Researcher: The target is a GNAT-family acetyltransferase from Gammaproteobacteria, possibly one domain of it.
Target sequence: MPYQPIFELTHNHTLELLALYRKQWWSTSRTLEQTQLCIENSTLCVGIVNEEQQLIGFARVLSDKVFKALIFDVIVDSDYQGQGISTLNLDCIKTHPSLARVQHFELYCLPDMFDFYRKQGFSDEVSGVKLMRLTNPILDNK
Starting nanobody, numbered sequentially along the chain: QVQLQESGGGLVQAGGSLRLSCAASGNIYSFISMGWYRQAPGKEREFVAAIYGEVTTMYADSVKGRFTISRDNAKNTVYLQMNSLKPEDTAVYYCASGSLKYWGQGTQVTVSS

Modelled complex:
């Protein structure tokens, strides 16, 4: 594949990422400031660029570099789907030297993605552990 | 369905060189990225080098400038050129797919002082 991973996003890549977020059902309202902050505060960001250096794939990681690496915001540009871009991105994350001693790589996905992530080595056999969420009441806007 | 076979290990004097090979067979998407790992006796397995896609490489600090990962897509083979070998490079070397799902059997590299 002619696509390459990058580990540092330029300002222009950040604008392109914002455009990608606006196409995702779970992130349509993200602002440029929020996008800049989540990149800055992520342990690792991996972008995938095409031959013109345009951002066509993205994922980010929050990690203590010891126990957990949480993978968020796995995106592939809709015009580039079905070409192994998410696989390349996840390969970069799982083998990145900064995460070499992390015990578990974890993510959230809908059940229709289980087959894809199982092919990447993930499993939903996690001893019955479930996600619990508190929506921050301070930010609740009536 | 993915199989990985290492070769090229052996005994070498400090300062010498070896070239490891990893022949891969199976699904082409399983080989988008490939890596080398090593495990010395009594130590945990550690990252050595990876190649992501066609040209993007990454190395452990302990091997930068001495080791080079490369690939030949026509042969479905990944190489690790190891130069300026040190006794601390002594280990079993494994190749693995980028998913870390598939691993070779390992090849022994022994560097004598």
């Amino acid at each position: 594949m002619p696509y390459q991973p990058i580990f540092e996003l330029t300002h222009n890549h950040t604008l392109e990422l914002l455009a990608l977020y606006r196409k995702q059902w779970w992130s349509t309202s993200r602002t440029l400031e929020q996008t800049q902050l989540c990149i800055e505060n992520s342990t690792l960001c991996v972008g995938i660029v095409n031959e013109e250096q345009q951002l066509i794939g993205f994922a980010r990681v929050l990690s203590d570099k010891v126990f957990k690496a949480l993978i968020f915001d796995v995106i592939v540009d809709s015009d580039y789907q079905g070409q192994g871009i998410s696989t390349l991105n996840l390969d970069c994350i799982k083998t990145h030297p900064s995460l070499a001693r992390v015990q578990h790589f974890e993510l959230y996905c809908l059940p229709d993605m289980f087959d894809f992530y199982r092919k990447q080595g993930f499993s939903d056999e996690v001893s019955g552990v479930k996600l619990m969420r508190l929506t921050n009441p301070i930010l609740d806007n009536k | 369905q993915v199989q990985l076979q290492e070769s090229g290990g052996g005994l070498v004097q400090a300062g010498g060189s070896l070239r490891l090979s990893c022949a891969a067979s199976g699904n082409i998407y399983s080989f988008i990225s490939m890596g080398w790992y090593r495990q010395a006796p009594g130590k945990e397995r550690e990252f050595v080098a990876a190649i992501y896609g066609e040209v993007t490489t990454m190395y452990a600090d302990s091997v930068k400038g001495r080791f080079t990962i490369s690939r030949d897509n026509a042969k479905n083979t990944v190489y690790l050129q190891m130069n300026s070998l040190k006794p601390e490079d002594t280990a079993v070397y494994y190749c693995a797919s980028g998913s870390l799902k598939y691993w070779g059997q390992g090849t022994q590299v022994t560097v004598s002082s």
Both the structures and the binding changes discussed here are computed, the latter by a model that scores predicted interfaces; nothing is measured. Trial 1 joins two substitutions, S33H in CDR1 and M58K in CDR2. Is S33H/M58K likely to strengthen binding?

Modeller: No, it probably weakens it, and by a large margin. In the starting design, the binder's S33 hydrogen-bonds to the target's D91, while M58 lies against F7, H96 and P97. With both changed, the model can't settle on a binding pose, so there are no new contacts to read. Lysine puts a charge where methionine met a largely nonpolar patch, which may be part of the trouble, but the two substitutions aren't separated. The starting design stays the best.

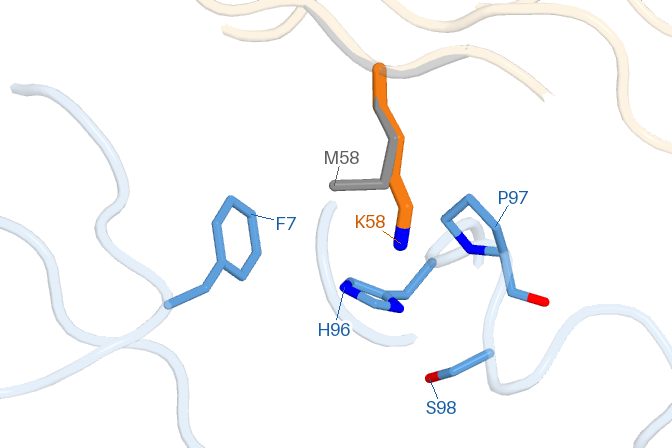
M58K beside target residues F7, H96, P97 and S98, with the old side chain gray, the new one orange, the target blue, and the variant laid onto the earlier pose. Each close-up shows one of several predicted models, with close polar atoms joined by dashes; the text counts only contacts that most of the models share.

Researcher: Trial 2 pairs S33H with G98Y in CDR3. Is the S33H/G98Y variant a weaker or stronger partner for the target?

Modeller: Weaker, it appears, and again the predicted drop is large. G98 makes only slight contact with the target's D91, K94 and T95, and S33 has its hydrogen bond to D91. The variant gets no reliable pose. Tyrosine is far bulkier than glycine, so crowding is a fair guess, though S33H could be just as responsible. Neither substitution is kept.

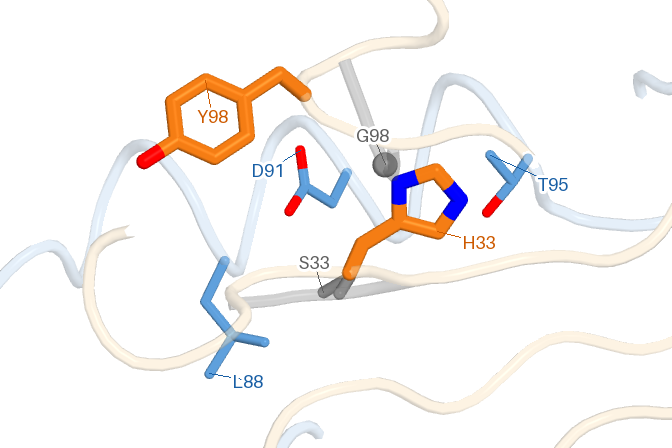
S33H and G98Y near target residues L88, D91 and T95, with the variant laid onto the earlier pose.

Researcher: Trial 3 takes V55F in CDR2 with K101Q in CDR3. Should the V55F/K101Q variant be considered a downgrade from the best design so far?

Modeller: No, an upgrade, by the model's prediction. V55 only grazes the target's Q4, whereas F55 rests firmly against it. K101 has slight contact with R118 and K119; Q101 instead hydrogen-bonds to the backbone of K119 and G121 and touches Q120. Losing a positive charge beside R118 and K119, both positive themselves, plausibly helps. The pair is carried forward together, so the credit can't be divided.

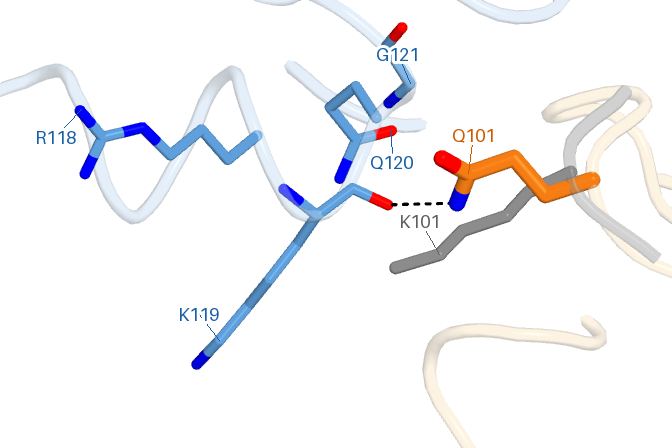
K101Q beside target residues R118, K119, Q120 and G121.

Researcher: Trial 4 keeps those two and adds E54R/T56S, both in CDR2. Is E54R/T56S likely to strengthen binding?

Modeller: No, it probably weakens it. E54 hydrogen-bonds to the backbone of the target's M1 and lies against that residue. R54 loses the bond and is left with faint contact to M1 and P2. At position 56, serine touches P5 just as threonine does. The visible loss is therefore at 54, where the charge is reversed, but the trial doesn't isolate it. The best design so far is unchanged.

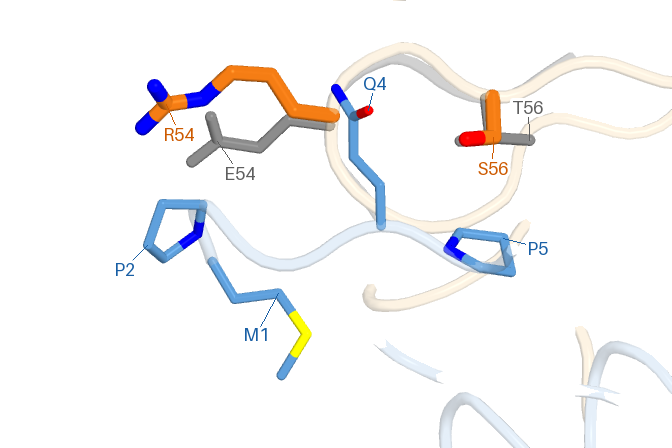
E54R and T56S beside target residues M1, P2, Q4 and P5.

Researcher: Trial 5 returns to two earlier positions with S33L/M58I. Is this variant a weaker or stronger partner for the target?

Modeller: Stronger, it appears from the predictions. L33 gives up the hydrogen bond to D91 but now reaches L88 as well as D91. I58 keeps M58's contacts with F7, H96 and P97. The whole pose shifts too: Y52 gains a contact with F7 and hydrogen bonds involving Q4 and the backbone of T95, while Y29 loses its contacts with G82, Q83 and G84. Nonpolar side chains probably suit L88 and the F7 patch, though the shift blurs the cause. Both substitutions are carried forward.

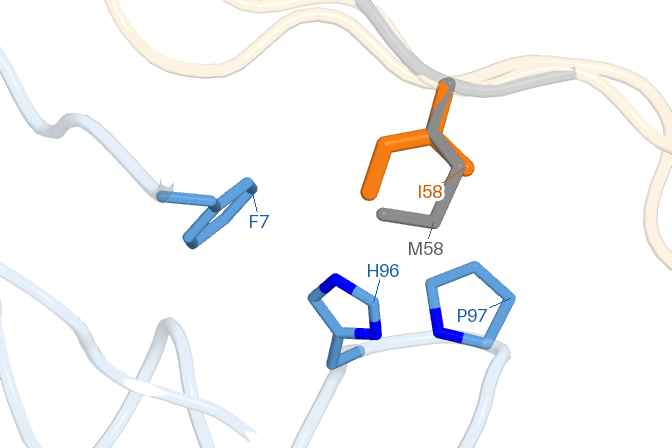
M58I beside target residues F7, H96 and P97, with the old binder laid onto the new pose.

Researcher: Trial 6 combines I28A in CDR1 with T56S, now without E54R. Is the I28A/T56S variant a downgrade from the best design so far?

Modeller: No, a predicted upgrade. Position 28 has no steady target contact before or after. S56 loses threonine's hydrogen bond to Q4 but keeps the one to the backbone of P5, and still touches F7. The gains are at Y29, which now meets L88 and hydrogen-bonds to D91 and to the backbone of T87. Against that, S99 loses its bond to D91 and Y52 its backbone bond to Q4. How the two substitutions bring this about isn't clear from the contacts. Both are kept.

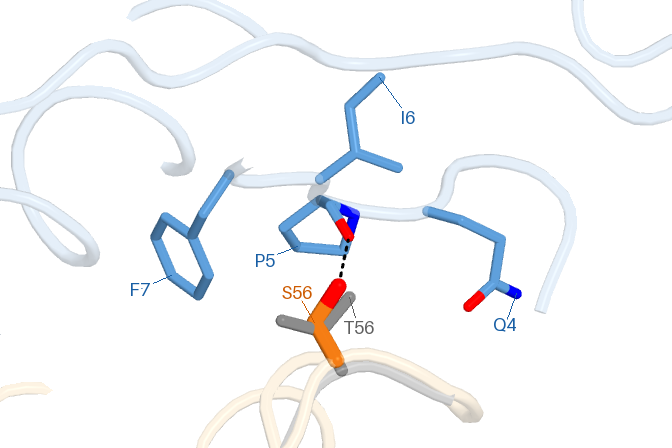
T56S beside target residues Q4, P5, I6 and F7.

Researcher: Trial 7 makes one change in CDR1, I32S. Is I32S likely to strengthen binding?

Modeller: No, it probably weakens it, and severely. I32 sits against the target's M1 and L88; S32 keeps only a trace of contact with L88. Y29 also loses its contacts with T87, L88 and D91, and new ones from F31 to Q4 and L33 to T95 don't make up for it. A small polar side chain is likely a poor replacement between two nonpolar residues. I32 stays.

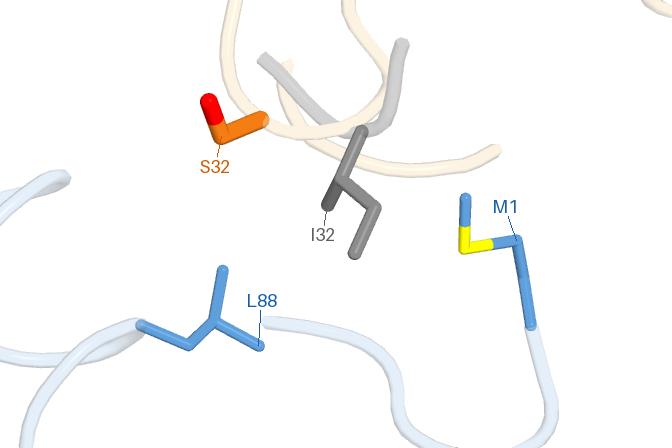
I32S beside target residues M1 and L88.

Researcher: Trial 8 is G53L, in CDR2. Is that variant a weaker or stronger partner for the target?

Modeller: Weaker, it appears, with a large predicted loss. G53 is only lightly in contact with M1, Q4 and P5, and with leucine there the model finds no pose it trusts. Leucine is much larger than glycine, so there may simply be no room for it. Since this is a single substitution, the loss belongs to it, even if the mechanism is a guess. Glycine remains.

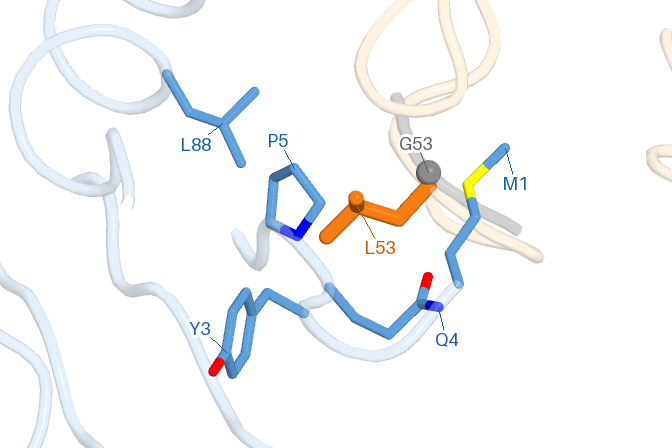
G53L near target residues M1, Y3, Q4, P5 and L88, with the variant laid onto the earlier pose.

Researcher: Trial 9 revisits position 55 with F55P. Should the F55P variant be considered a downgrade from the best design so far?

Modeller: Yes, a steep one by prediction. F55 has only a light touch on Q4 in the current pose, yet proline there leaves the binder without a dependable placement. The lost contact is too small to explain that. Proline's rigidity may disturb the loop, but the contacts can't confirm it. F55 stays in the best design so far.

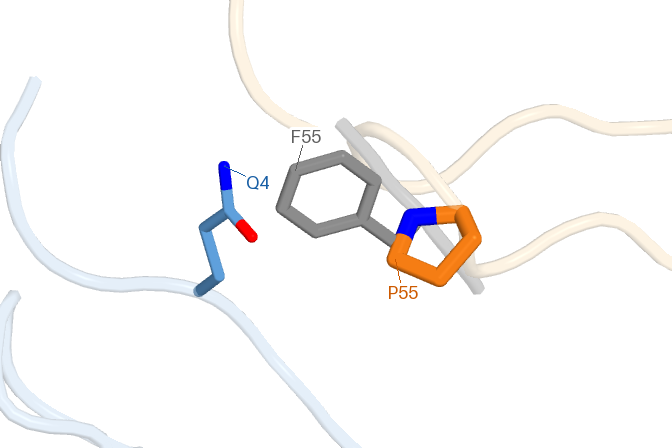
F55P beside target residue Q4.

Researcher: Trial 10 is L33S/Y52T, one substitution in CDR1 and one in CDR2. Is it likely to strengthen binding?

Modeller: No, it probably weakens it, by a wide margin. L33 lies against L88, D91 and C92. Y52 touches P5, F7 and C92, and hydrogen-bonds to T95 and to the backbone of T95 and H96. The variant has no credible pose. Both new side chains are smaller, and threonine lacks tyrosine's aromatic ring, so lost contact area is the likely reason. The shares of the two can't be told apart, and neither is kept.

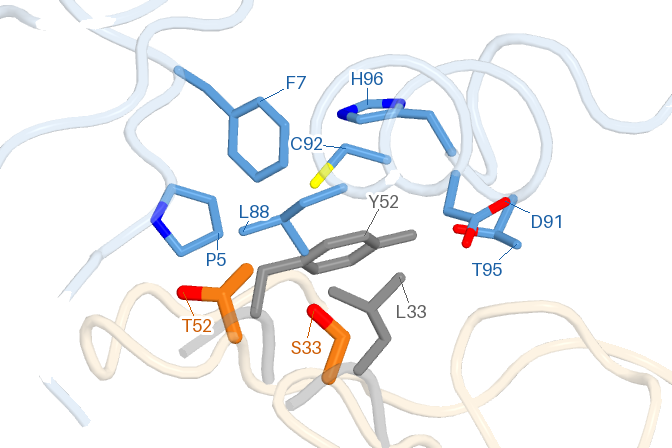
L33S and Y52T near target residues P5, F7, L88, D91, C92, T95 and H96, with the variant laid onto the earlier pose.

Researcher: Trial 11 is S99A, in CDR3. Is the S99A variant a weaker or stronger partner for the target?

Modeller: Stronger, it appears in the model. By this stage S99 has only weak contact with D91 and T95, and no hydrogen bond to give up. A99 settles more closely against D91. Removing a hydroxyl that has no partner on the target may cost little, but so small a change in contacts doesn't fully explain the gain. A99 joins the best design so far.

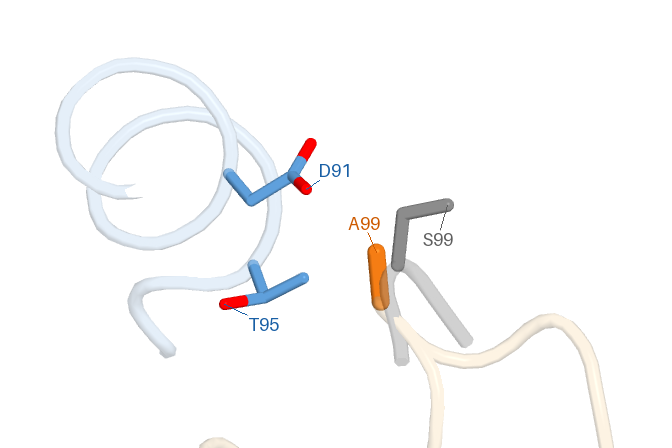
S99A beside target residues D91 and T95.

Researcher: Trial 12 tries I32S again, now with A99 in place. Is it a downgrade from the best design so far?

Modeller: Yes, a large predicted downgrade. This time S32 hydrogen-bonds to D91, but it leaves M1 and L88. Y29 loses its contact with L88 and its own bond to D91, and L33 moves from D91 to T95. The new bond evidently doesn't compensate in the model, which fits the idea that this spot needs nonpolar contact. I32 is retained.

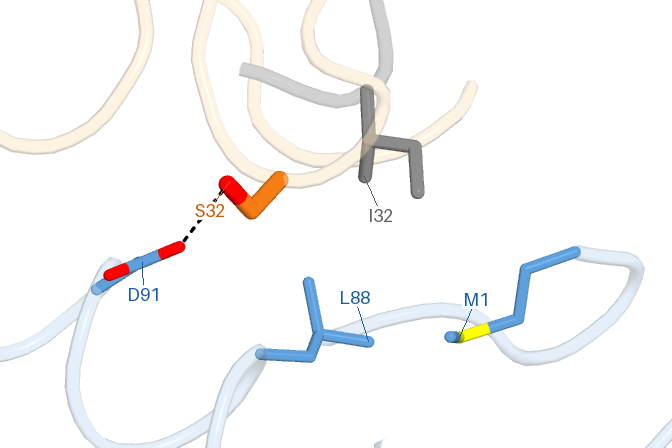
I32S beside target residues M1, L88 and D91.

Researcher: Trial 13 is L33H, with no partner substitution. Is L33H likely to strengthen binding?

Modeller: No, it probably weakens it, again heavily. L33 touches D91 and C92, while H33 lies against T95 instead. Y29 loses its contacts with L88 and D91, and E54 its hydrogen bond to the backbone of M1. Histidine is more polar than leucine and probably a poorer fit beside C92. Here its effect is seen alone, and L33 stays.

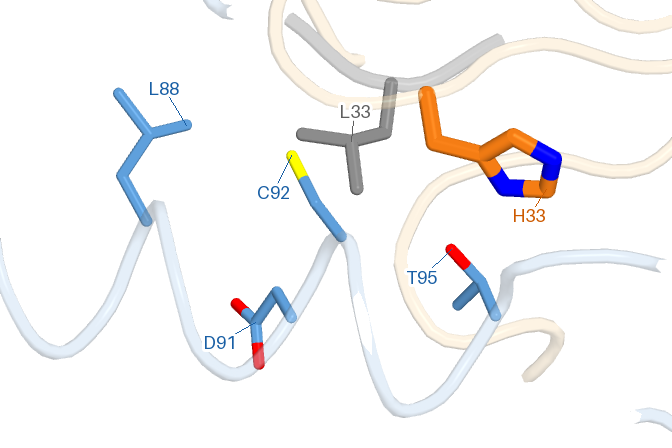
L33H beside target residues L88, D91, C92 and T95.

Researcher: Trial 14 joins I32D in CDR1 with E54Y in CDR2. Is the I32D/E54Y variant a weaker or stronger partner for the target?

Modeller: Weaker, it appears, and by a large predicted step. D32 still touches L88 but loses M1. Y54 keeps the backbone hydrogen bond to Q4 but not the side-chain bond to the backbone of M1. Y29 again lets go of L88 and D91. New bonds to Q4 from S56 and the backbone of Y52 don't rescue it. A charged side chain is likely unwelcome against L88, though E54Y may share the blame. Neither is carried forward.

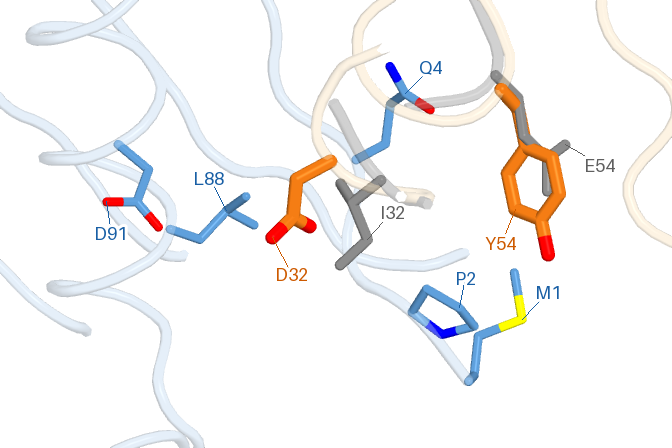
I32D and E54Y beside target residues M1, P2, Q4, L88 and D91.

Researcher: Trial 15 stays in CDR2 with Y52W/E54I. Should this variant be considered a downgrade from the best design so far?

Modeller: Yes, a marked one by prediction. Y52 touches P5, F7 and C92 and hydrogen-bonds to T95, both side chain and backbone. E54 holds M1 and Q4. With tryptophan and isoleucine in their places, no pose is convincing. Isoleucine can't form the side-chain hydrogen bond that glutamate makes, and tryptophan is bulkier than tyrosine; either could matter. Y52 and E54 both remain.

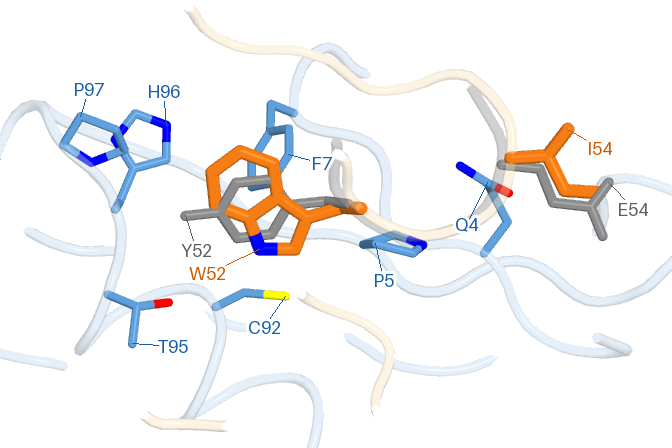
Y52W and E54I beside target residues Q4, P5, F7, C92, T95, H96 and P97.

Researcher: Trial 16 is I58T/A99P, in CDR2 and CDR3. Is it likely to strengthen binding?

Modeller: No, it probably weakens it, by a large amount. T58 still meets H96 and P97 but loses F7, and Y52 loses its hydrogen bond to the side chain of T95. P99 touches D91 just as A99 does. Threonine is more polar than isoleucine, which may suit F7 less well, but proline's rigidity could also contribute. I58 and A99 stay.

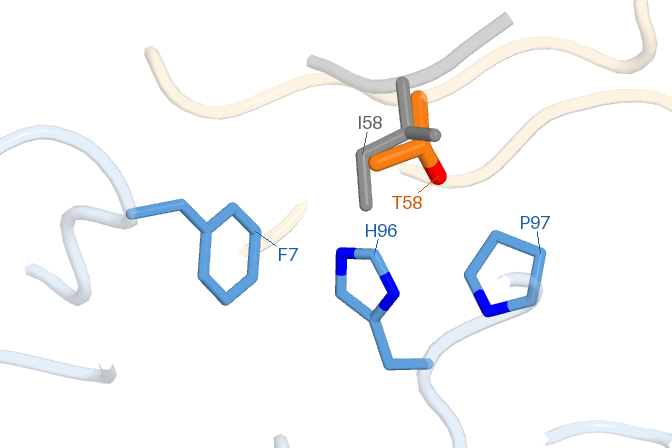
I58T beside target residues F7, H96 and P97.

Researcher: Trial 17 is L100W, in CDR3. Is the L100W variant a weaker or stronger partner for the target?

Modeller: Stronger, it appears from the prediction. L100 rests against T95; W100 keeps that contact and adds a hydrogen bond to T95's backbone. Leucine's side chain can't form such a bond and tryptophan's can, which is the likely reason. W100 is carried forward.

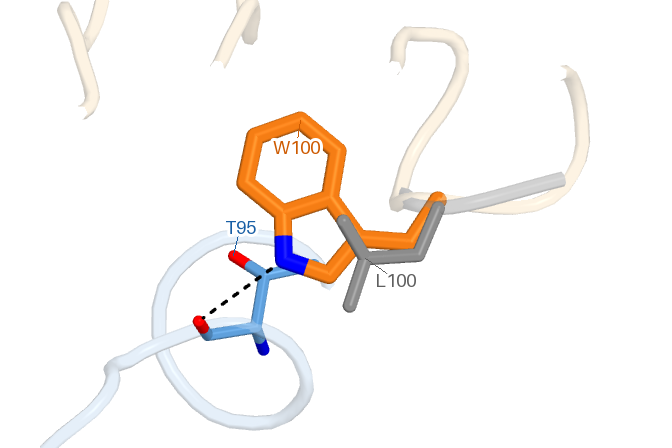
L100W beside target residue T95.

Researcher: Which design is the overall best, then?

Modeller: The one with L100W, which also carries I28A, L33, F55, S56, I58, A99 and Q101. It is predicted to be far better than the start, with a confident modelled interface.
Final nanobody: QVQLQESGGGLVQAGGSLRLSCAASGNAYSFILMGWYRQAPGKEREFVAAIYGEFSTIYADSVKGRFTISRDNAKNTVYLQMNSLKPEDTAVYYCASGAWQYWGQGTQVTVSS

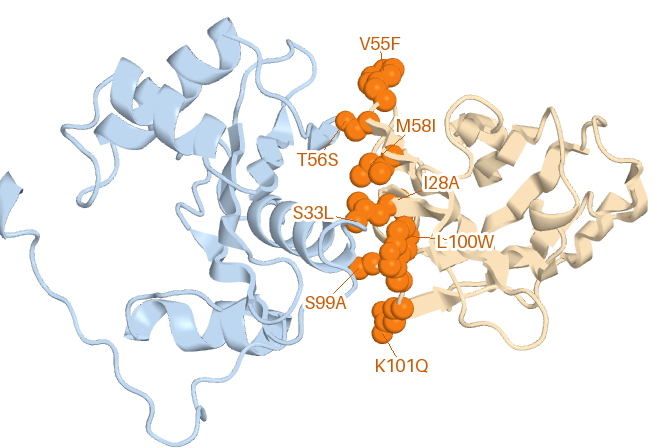
The whole final complex, target pale blue and binder pale orange, with the side chains that differ from the start as orange spheres.

Researcher: What does this target want from a binder?

Modeller: The predictions favor nonpolar side chains at two CDR1 positions. Isoleucine at 32 covers M1 and L88, and serine fails there twice on its own. Leucine at 33 lies along D91, C92 and T95; histidine alone is much worse. At 58, isoleucine suits F7, H96 and P97, while lysine and threonine appear only in losing pairs.

Y52 and E54 look worth keeping, Y52 for its contacts from P5 to T95 and E54 for its hold on M1 and Q4. Every replacement tried at either position loses, but always alongside another substitution, so that advice is less certain. Y29 matters too, judging by how often its contacts with L88 and D91 vanish in weaker variants, though it is never changed itself.

In CDR3, the model favors a small alanine at 99 and a tryptophan at 100 that can bond to T95's backbone. Glycine at 53 should stay, as should phenylalanine at 55 rather than proline. Serine at 56 appears in one weaker and one stronger pair, so it is tolerated at best guess, not proven helpful. The main things to avoid are polar or charged side chains facing M1 and L88, and bulk at position 53.